The binder covered a patch of β-strands on its target, together with an adjoining loop and one side of a helix. That target was a ParE-like toxin domain-containing protein from Cyanophyceae, or possibly one domain of it.

Target sequence: MKSSVTKAFRKQLDVLPTSVQEQASKAYELWQVYPYHPSLQFKRVSHRQPIYSARISLNYRVLGFLESNHVYWYWIGANR

Starting binder sequence: SQEEMDREVERIVAELLEKSKGMNAKELEKFVKDFFEKLKRKVKEGEEKAAVFGRAALEFALLAEERKAAMQ

Structure prediction before any mutation:
């Protein structure tokens, strides 16, 4: 499964604490080889739209949409 | 900031709720889908607001499913 990040995502990531940025990098590396690893909680979060969530740390998650076996990561923010 | 993003997301969701007022289930499903297509264009075009639109798209999609379920 392929993926890319948007400019908005990169901008959001760049202003987060360095530790969160490292956690995001490690989560992305794991996702590339094992996207359904339990620690990632990679799952569809909308019934009708192909919107997916993944966990990058205890406090942060990311959102993307899936199209043609490609996830476009467009948002990063705090868990609720 | 996260607070600024949250407020903008709330504004967009409120606008979507107002614009979709009175829609039946079929109309509402199309409305949600059309908004999601706008999100995909913004993401692929690298627009700055794609993150806010995408957060709003998820929230509205979930609210729309609740509203459709209530219509039974």
């Amino acid at each position: 499964m392929k993926s890319s990040v948007t400019k908005a995502f990169r901008k959001q990531l760049d202003v987060l604490p360095t530790s969160v940025q490292e956690q995001a990098s490690k989560a992305y590396e794991l996702w590339q080889v094992y996207p359904y690893h339990p620690s990632l909680q990679f799952k569809r979060v909308s019934h009708r739209q192909p919107i997916y969530s993944a966990r990058i740390s205890l406090n942060y998650r990311v959102l993307g949409f899936l199209e043609s076996n490609h996830v476009y990561w467009y948002w990063i923010g705090a868990n609720r | 900031s996260q607070e600024e993003m949250d407020r903008e997301v709330e504004r967009i969701v409120a606008e979507l709720l107002e614009k979709s007022k009175g829609m039946n289930a079929k109309e509402l499903e199309k409305f949600v889908k059309d908004f999601f297509e706008k999100l995909k264009r913004k993401v692929k075009e690298g627009e700055e607001k794609a993150a806010v639109f995408g957060r709003a798209a998820l929230e509205f999609a979930l609210l729309a499913e609740e509203r459709k379920a209530a219509m039974q």

All structures and outcomes described here were predicted by computer, and none was measured in an experiment.

The target's strands offered hydrophobic side chains, including Ile51, Leu63, Phe65, Tyr74 and Trp75, while its loop from Val45 to Pro50 was largely polar. The 72-residue minibinder met this surface mainly with its second and third helices. Each mutant was compared with the working design, meaning the best design up to that point.

## Arg55 to Asn

The takeaway for Arg55 to Asn was that predicted binding deteriorated sharply. In the binder's third helix, Arg55 had rested against the target's Trp75, but the mutant could not be placed reliably on the target. Asparagine may have been too short and polar to cover the aromatic ring. Arginine stayed.

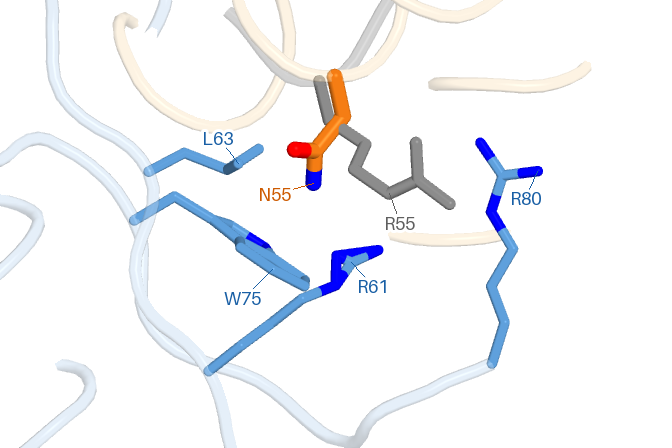
Arg55 to Asn, with the old side chain in gray, the new one in orange, and target residues Arg61, Leu63, Trp75 and Arg80 in blue. Throughout, dashed lines are the polar contacts of just the one model drawn; the description keeps to bonds found in a majority of the models.

## Ala51 to Ile

For the Ala51 to Ile mutant, the modelled interface was far worse. Ala51, a turn earlier in the same helix, had also touched the target's Trp75, and no convincing complex formed with isoleucine. The branched side chain probably needed more room than was available, so alanine was kept.

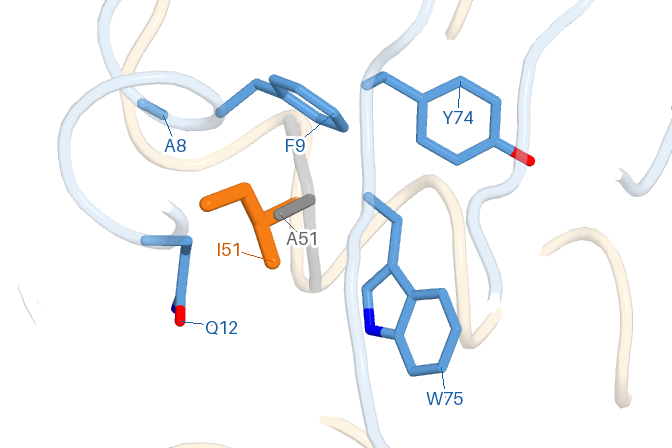
Ala51 to Ile, with target residues Ala8, Phe9, Gln12, Tyr74 and Trp75.

## Glu48 to Leu

The Glu48 to Leu mutant was predicted to bind far worse and was dropped. From a binder loop, Glu48 had formed a salt bridge with the target's Lys11. Leucine could not supply that charge, which may partly explain why the mutant's position on the target became uncertain.

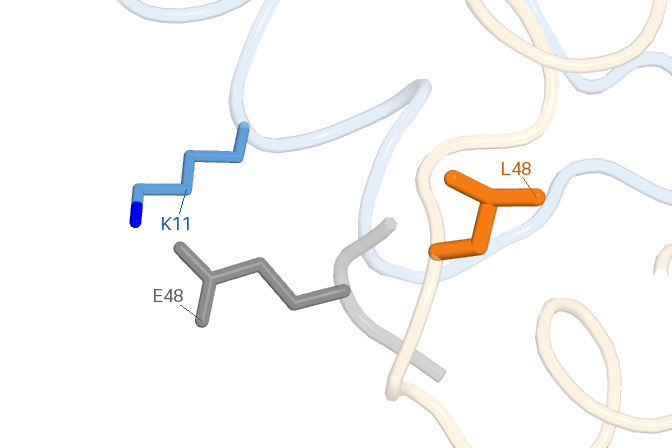
Glu48 to Leu, laid onto the earlier design's pose beside target Lys11.

## Lys68 to Ala

With Lys68 to Ala, predicted binding held steady. Lys68, late in the third helix, had sat near the target's Arg48, another positive residue, whereas alanine made no lasting contact. Any repulsion between the charges apparently cost little, and the working design kept lysine.

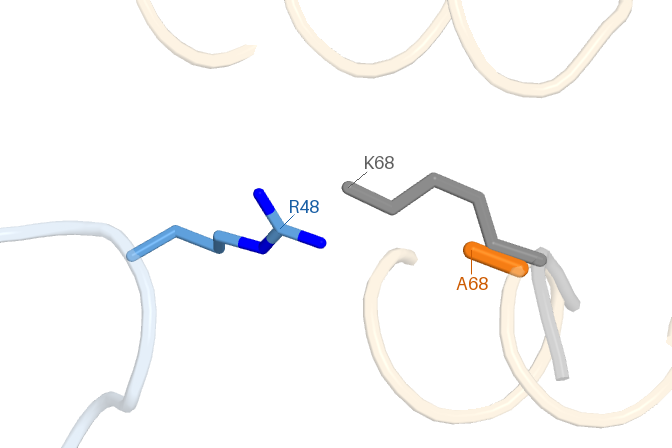
Lys68 to Ala, with target Arg48.

## Leu58 to Trp

For Leu58 to Trp, the computed interface was worse. Midway along the third helix, leucine had nestled against the target's Val45, Ile51 and Leu63. Tryptophan kept those partners, reached target Arg61 and hydrogen-bonded to the Val45 backbone. The backbone of binder Gly54 also gained a hydrogen bond to target Tyr74, while binder Lys44 left target Tyr72. Despite the added contacts, the large ring may have fitted awkwardly, and it was not adopted.

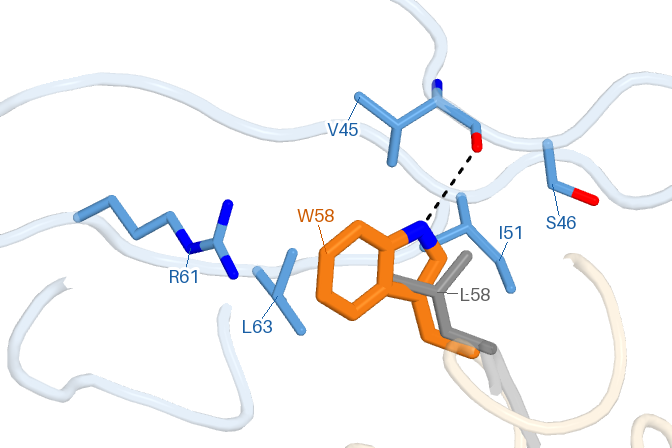
Leu58 to Trp, with target residues Val45, Ser46, Ile51, Arg61 and Leu63.

## Phe36 to Thr and Glu48 to Tyr

The mutant combining Phe36 to Thr and Glu48 to Tyr was expected to bind far worse. In the second helix, Phe36 had lain across the target's Gln49, Pro50, Ile51 and Phe65, while binder Glu48 had paired with target Lys11. With both the hydrophobic ring and the charge replaced, no dependable binding arrangement emerged. Neither mutation could be blamed separately, and both were discarded.

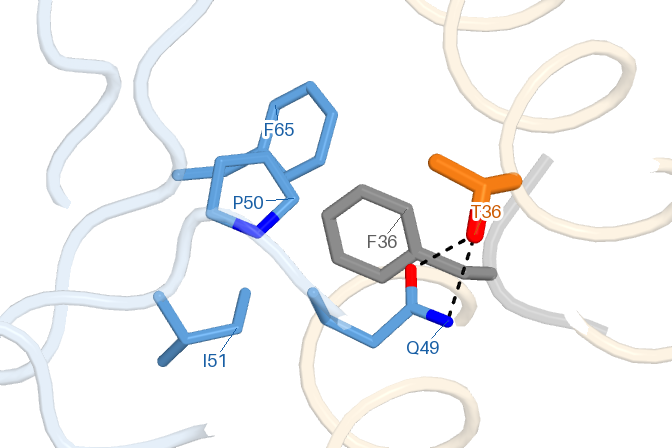
Phe36 to Thr, with target residues Gln49, Pro50, Ile51 and Phe65.

## Val43 to Arg

The result for Val43 to Arg was a steep fall in predicted binding. This second-helix valine had fitted among the target's Thr6, Phe65, Tyr72 and Tyr74, and the mutant had no well-defined placement. A long, charged side chain was probably ill suited to that largely aromatic site. The starting sequence remained the working design.

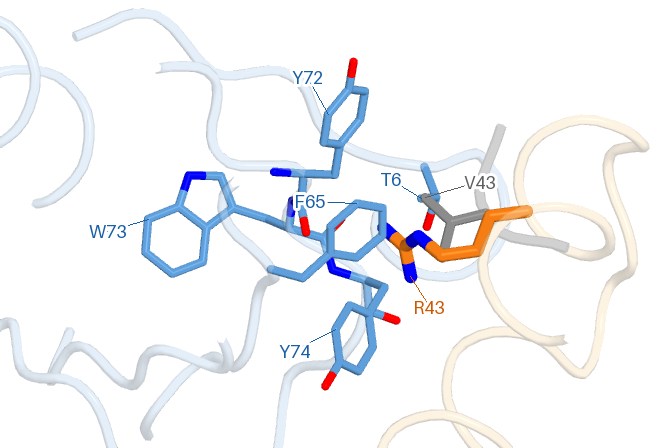
Val43 to Arg, superimposed on the earlier design's pose, with target residues Thr6, Phe65, Tyr72, Trp73 and Tyr74.

## Ala61 to Ile

For the Ala61 to Ile mutant, the modelled interface was better. Alanine in the third helix had only grazed the target's Ser46, whereas isoleucine settled against its Gln49. Binder Glu65 also came to rest on Ser46, although binder Leu39 lost touch with target Tyr74. The larger side chain seemed to fill spare room beside the target loop, and it entered the working design.

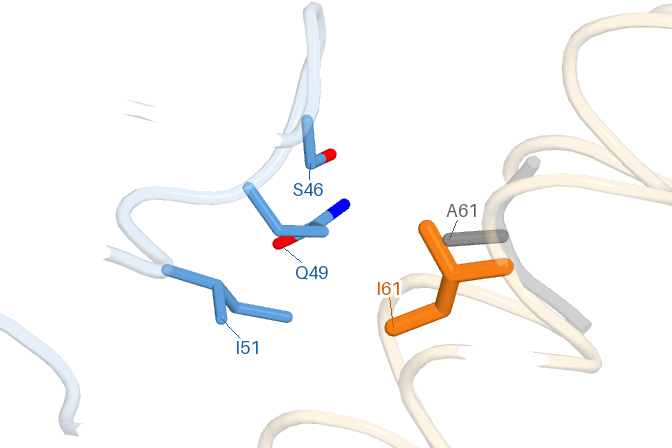
Ala61 to Ile, with target residues Ser46, Gln49 and Ile51.

## Leu58 to Thr

The Leu58 to Thr mutant was predicted to bind better and was carried forward. Threonine gave up the target's Val45 and Ile51, kept Leu63 and formed a hydrogen bond with Tyr74. Binder Leu39 returned to that tyrosine, while binder Val32 eased away from target Gln49. Taken with the tryptophan result, this suggested that a compact side chain with a well-placed hydroxyl suited the site better than bulk did.

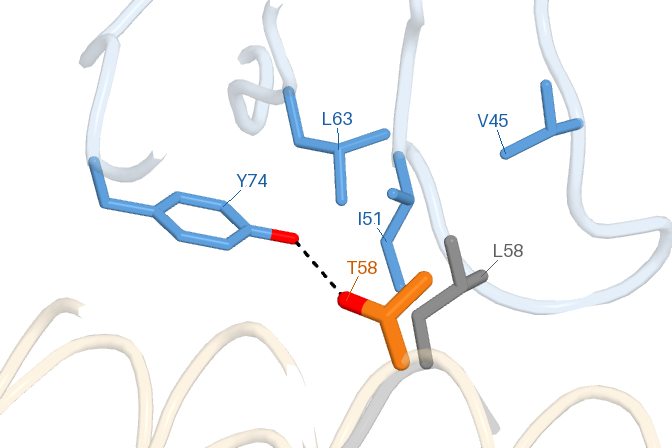
Leu58 to Thr, with target residues Val45, Ile51, Leu63 and Tyr74.

## Glu65 to Asp

With Glu65 to Asp, predicted binding deteriorated. From the third helix, glutamate had lain along the target's Ser46, His47 and Arg48, hydrogen-bonding to the serine and to the backbone of the other two. Aspartate kept the bonds to Ser46 and His47 but lost its packing against them, and it exchanged the Arg48 backbone bond for a salt bridge.

Added contacts from binder Val32 to target Gln49 and from binder Lys68 to target Arg48 did not compensate. Glutamate's extra carbon probably let it follow the loop more closely, and it was retained.

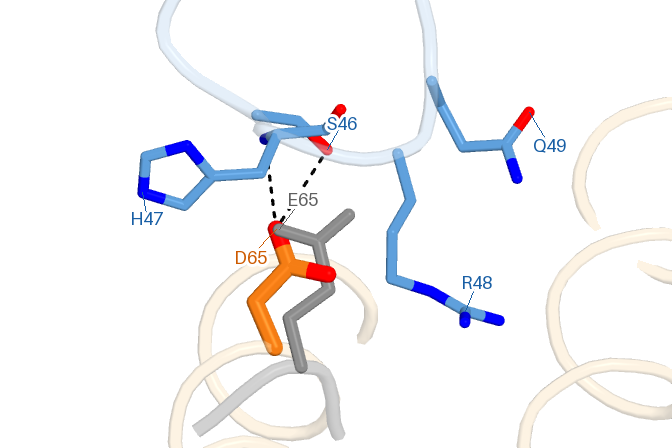
Glu65 to Asp, with target residues Ser46, His47, Arg48 and Gln49.

## Phe35 to Val

For Phe35 to Val, the computed interface improved, and valine joined the working design. Neither side chain at this second-helix position touched the target consistently, so the contacts did not explain the gain.

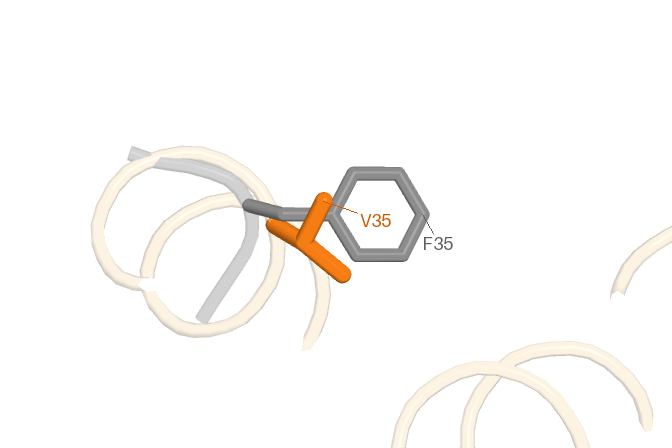
Phe35 to Val, with no target residue near enough to be drawn.

## Met5 to Glu and Glu59 to Arg

The mutant carrying Met5 to Glu and Glu59 to Arg was expected to bind about as well as the working design. In the first helix, Met5 had leaned on the target's Gln12, which glutamate merely brushed. Position 59, in the third helix, had no regular target partner with either charge. Both positions appeared tolerant, unless their effects cancelled, and neither mutation was kept.

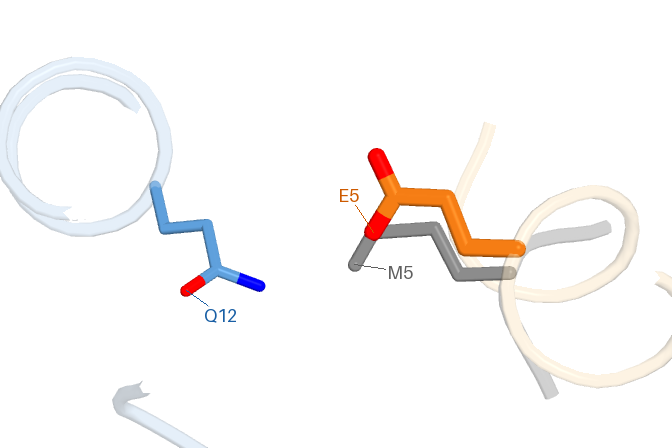
Met5 to Glu, with target Gln12.

## Lys68 to Leu

The takeaway for Lys68 to Leu was that predicted binding hardly moved. Leucine replaced the like charge near the target's Arg48 with a packing contact, and binder Glu65 gained packing against the same arginine. As with alanine, removing the charge brought no clear benefit, so lysine remained.

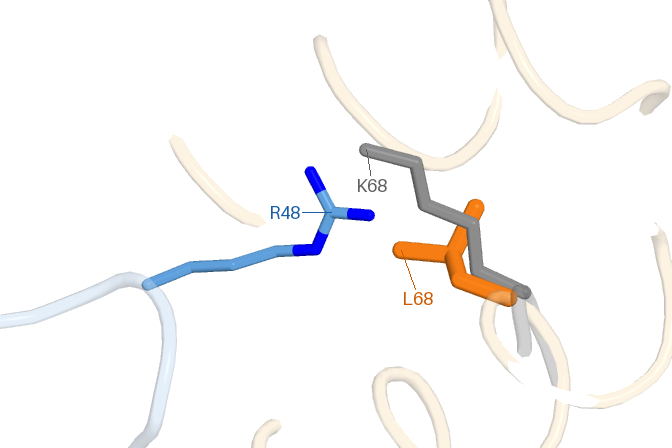
Lys68 to Leu, with target Arg48.

## Arg55 to Phe and Leu62 to Met

For Arg55 to Phe together with Leu62 to Met, the modelled interface fared about the same. Phenylalanine preserved the contact with target Trp75, added Leu63 and removed a positive charge near the target's Arg61 and Arg80. Farther along the third helix, position 62 switched from target Ser46 to Val45. Unlike asparagine, phenylalanine may have been large enough to cover the tryptophan, although it was not tested alone. The pair was set aside.

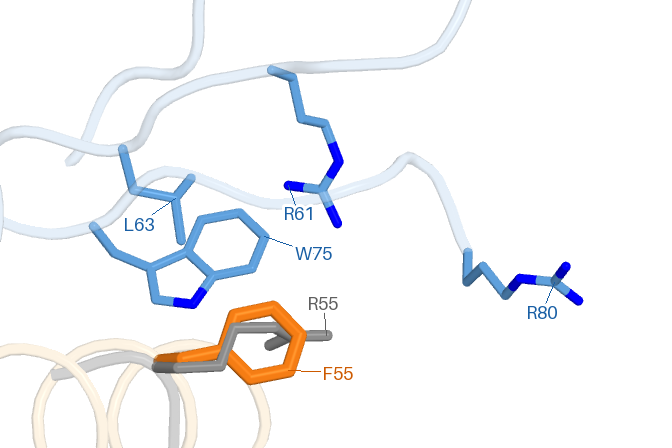
Arg55 to Phe, with target residues Arg61, Leu63, Trp75 and Arg80.

## Val32 to Ala and Lys42 to Leu

The mutant with Val32 to Ala and Lys42 to Leu was predicted to bind better. Before and after, position 32 only skimmed the target's Gln49, and position 42 had no persistent target contact. Elsewhere, binder Val43 took over from Lys44 against target Tyr72, and binder Glu65 gained packing against target Arg48. Alanine and leucine both suit helices, so the benefit may have come indirectly through the second helix, where both sat. Neither could be credited alone, and both were carried forward.

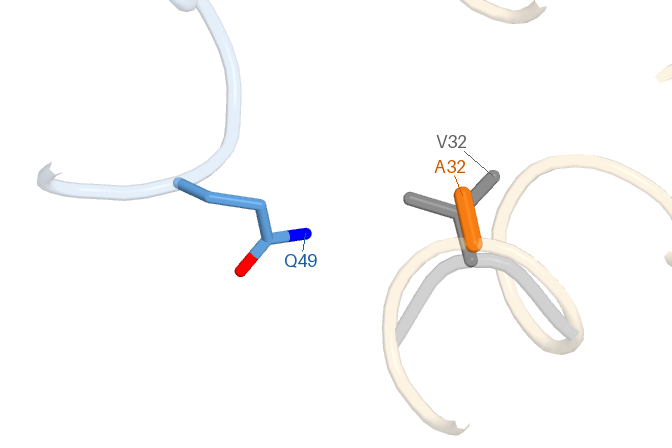
Val32 to Ala, with target Gln49.

## Gly54 to Ser

With Gly54 to Ser, predicted binding deteriorated greatly. This third-helix glycine had made only glancing contact with the target's Tyr74, whereas serine packed against it. Binder Val43 lost target Thr6 and Tyr72, and binder Ala51 lost target Gln12. Meanwhile, binder Leu39 and Lys44 met target Phe65, with Lys44 also reaching Tyr72. Even this small side chain seemed to shift how the helices were seated, and glycine stayed.

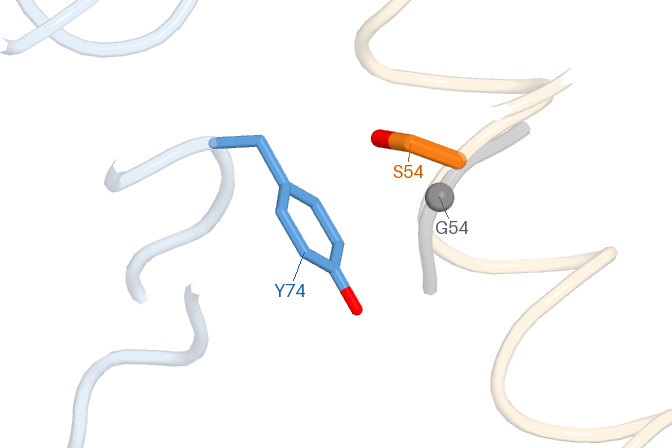
Gly54 to Ser, with target Tyr74.

## What the predictions favored

The best design combined Val32 to Ala, Phe35 to Val, Lys42 to Leu, Leu58 to Thr and Ala61 to Ile. It was predicted to bind far better than the starting design, and its interface was modelled with confidence.

Final binder sequence: SQEEMDREVERIVAELLEKSKGMNAKELEKFAKDVFEKLKRLVKEGEEKAAVFGRAATEFILLAEERKAAMQ

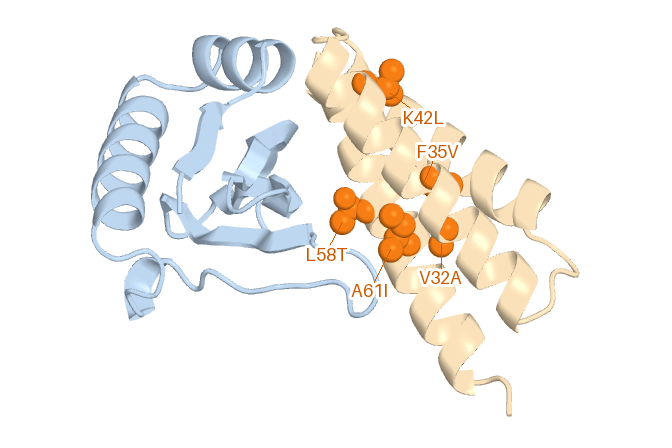
The whole final complex, with the target in pale blue, the binder in pale orange and the side chains that differ from the start as orange spheres.

Along the binder's second helix, the predictions favored hydrophobic cover for the target's strands: an aromatic ring at position 36, leucine at 39 and a compact valine at 43. Salt bridges flanked these, from binder Glu29 to target Arg48 and from binder Lys40 and Lys44 to target Glu67. Glutamate was also preferred at binder position 48, although its bridge to target Lys11 was not among the final contacts.

Along the third helix, the predictions favored matching size to the available space. That meant very small residues at 51 and 54, enough side chain at 55 to cover target Trp75, and threonine at 58 to hydrogen-bond with target Tyr74. Facing the target loop, isoleucine at 61 supplied packing and glutamate at 65 reached the backbone, while position 68 tolerated both replacements tried.

The changes to avoid, according to these models, were added bulk at binder positions 51, 54 and 58, a long charged residue at 43, a hydrophobic one at 48, a short polar one at 55 and a shorter acid at 65.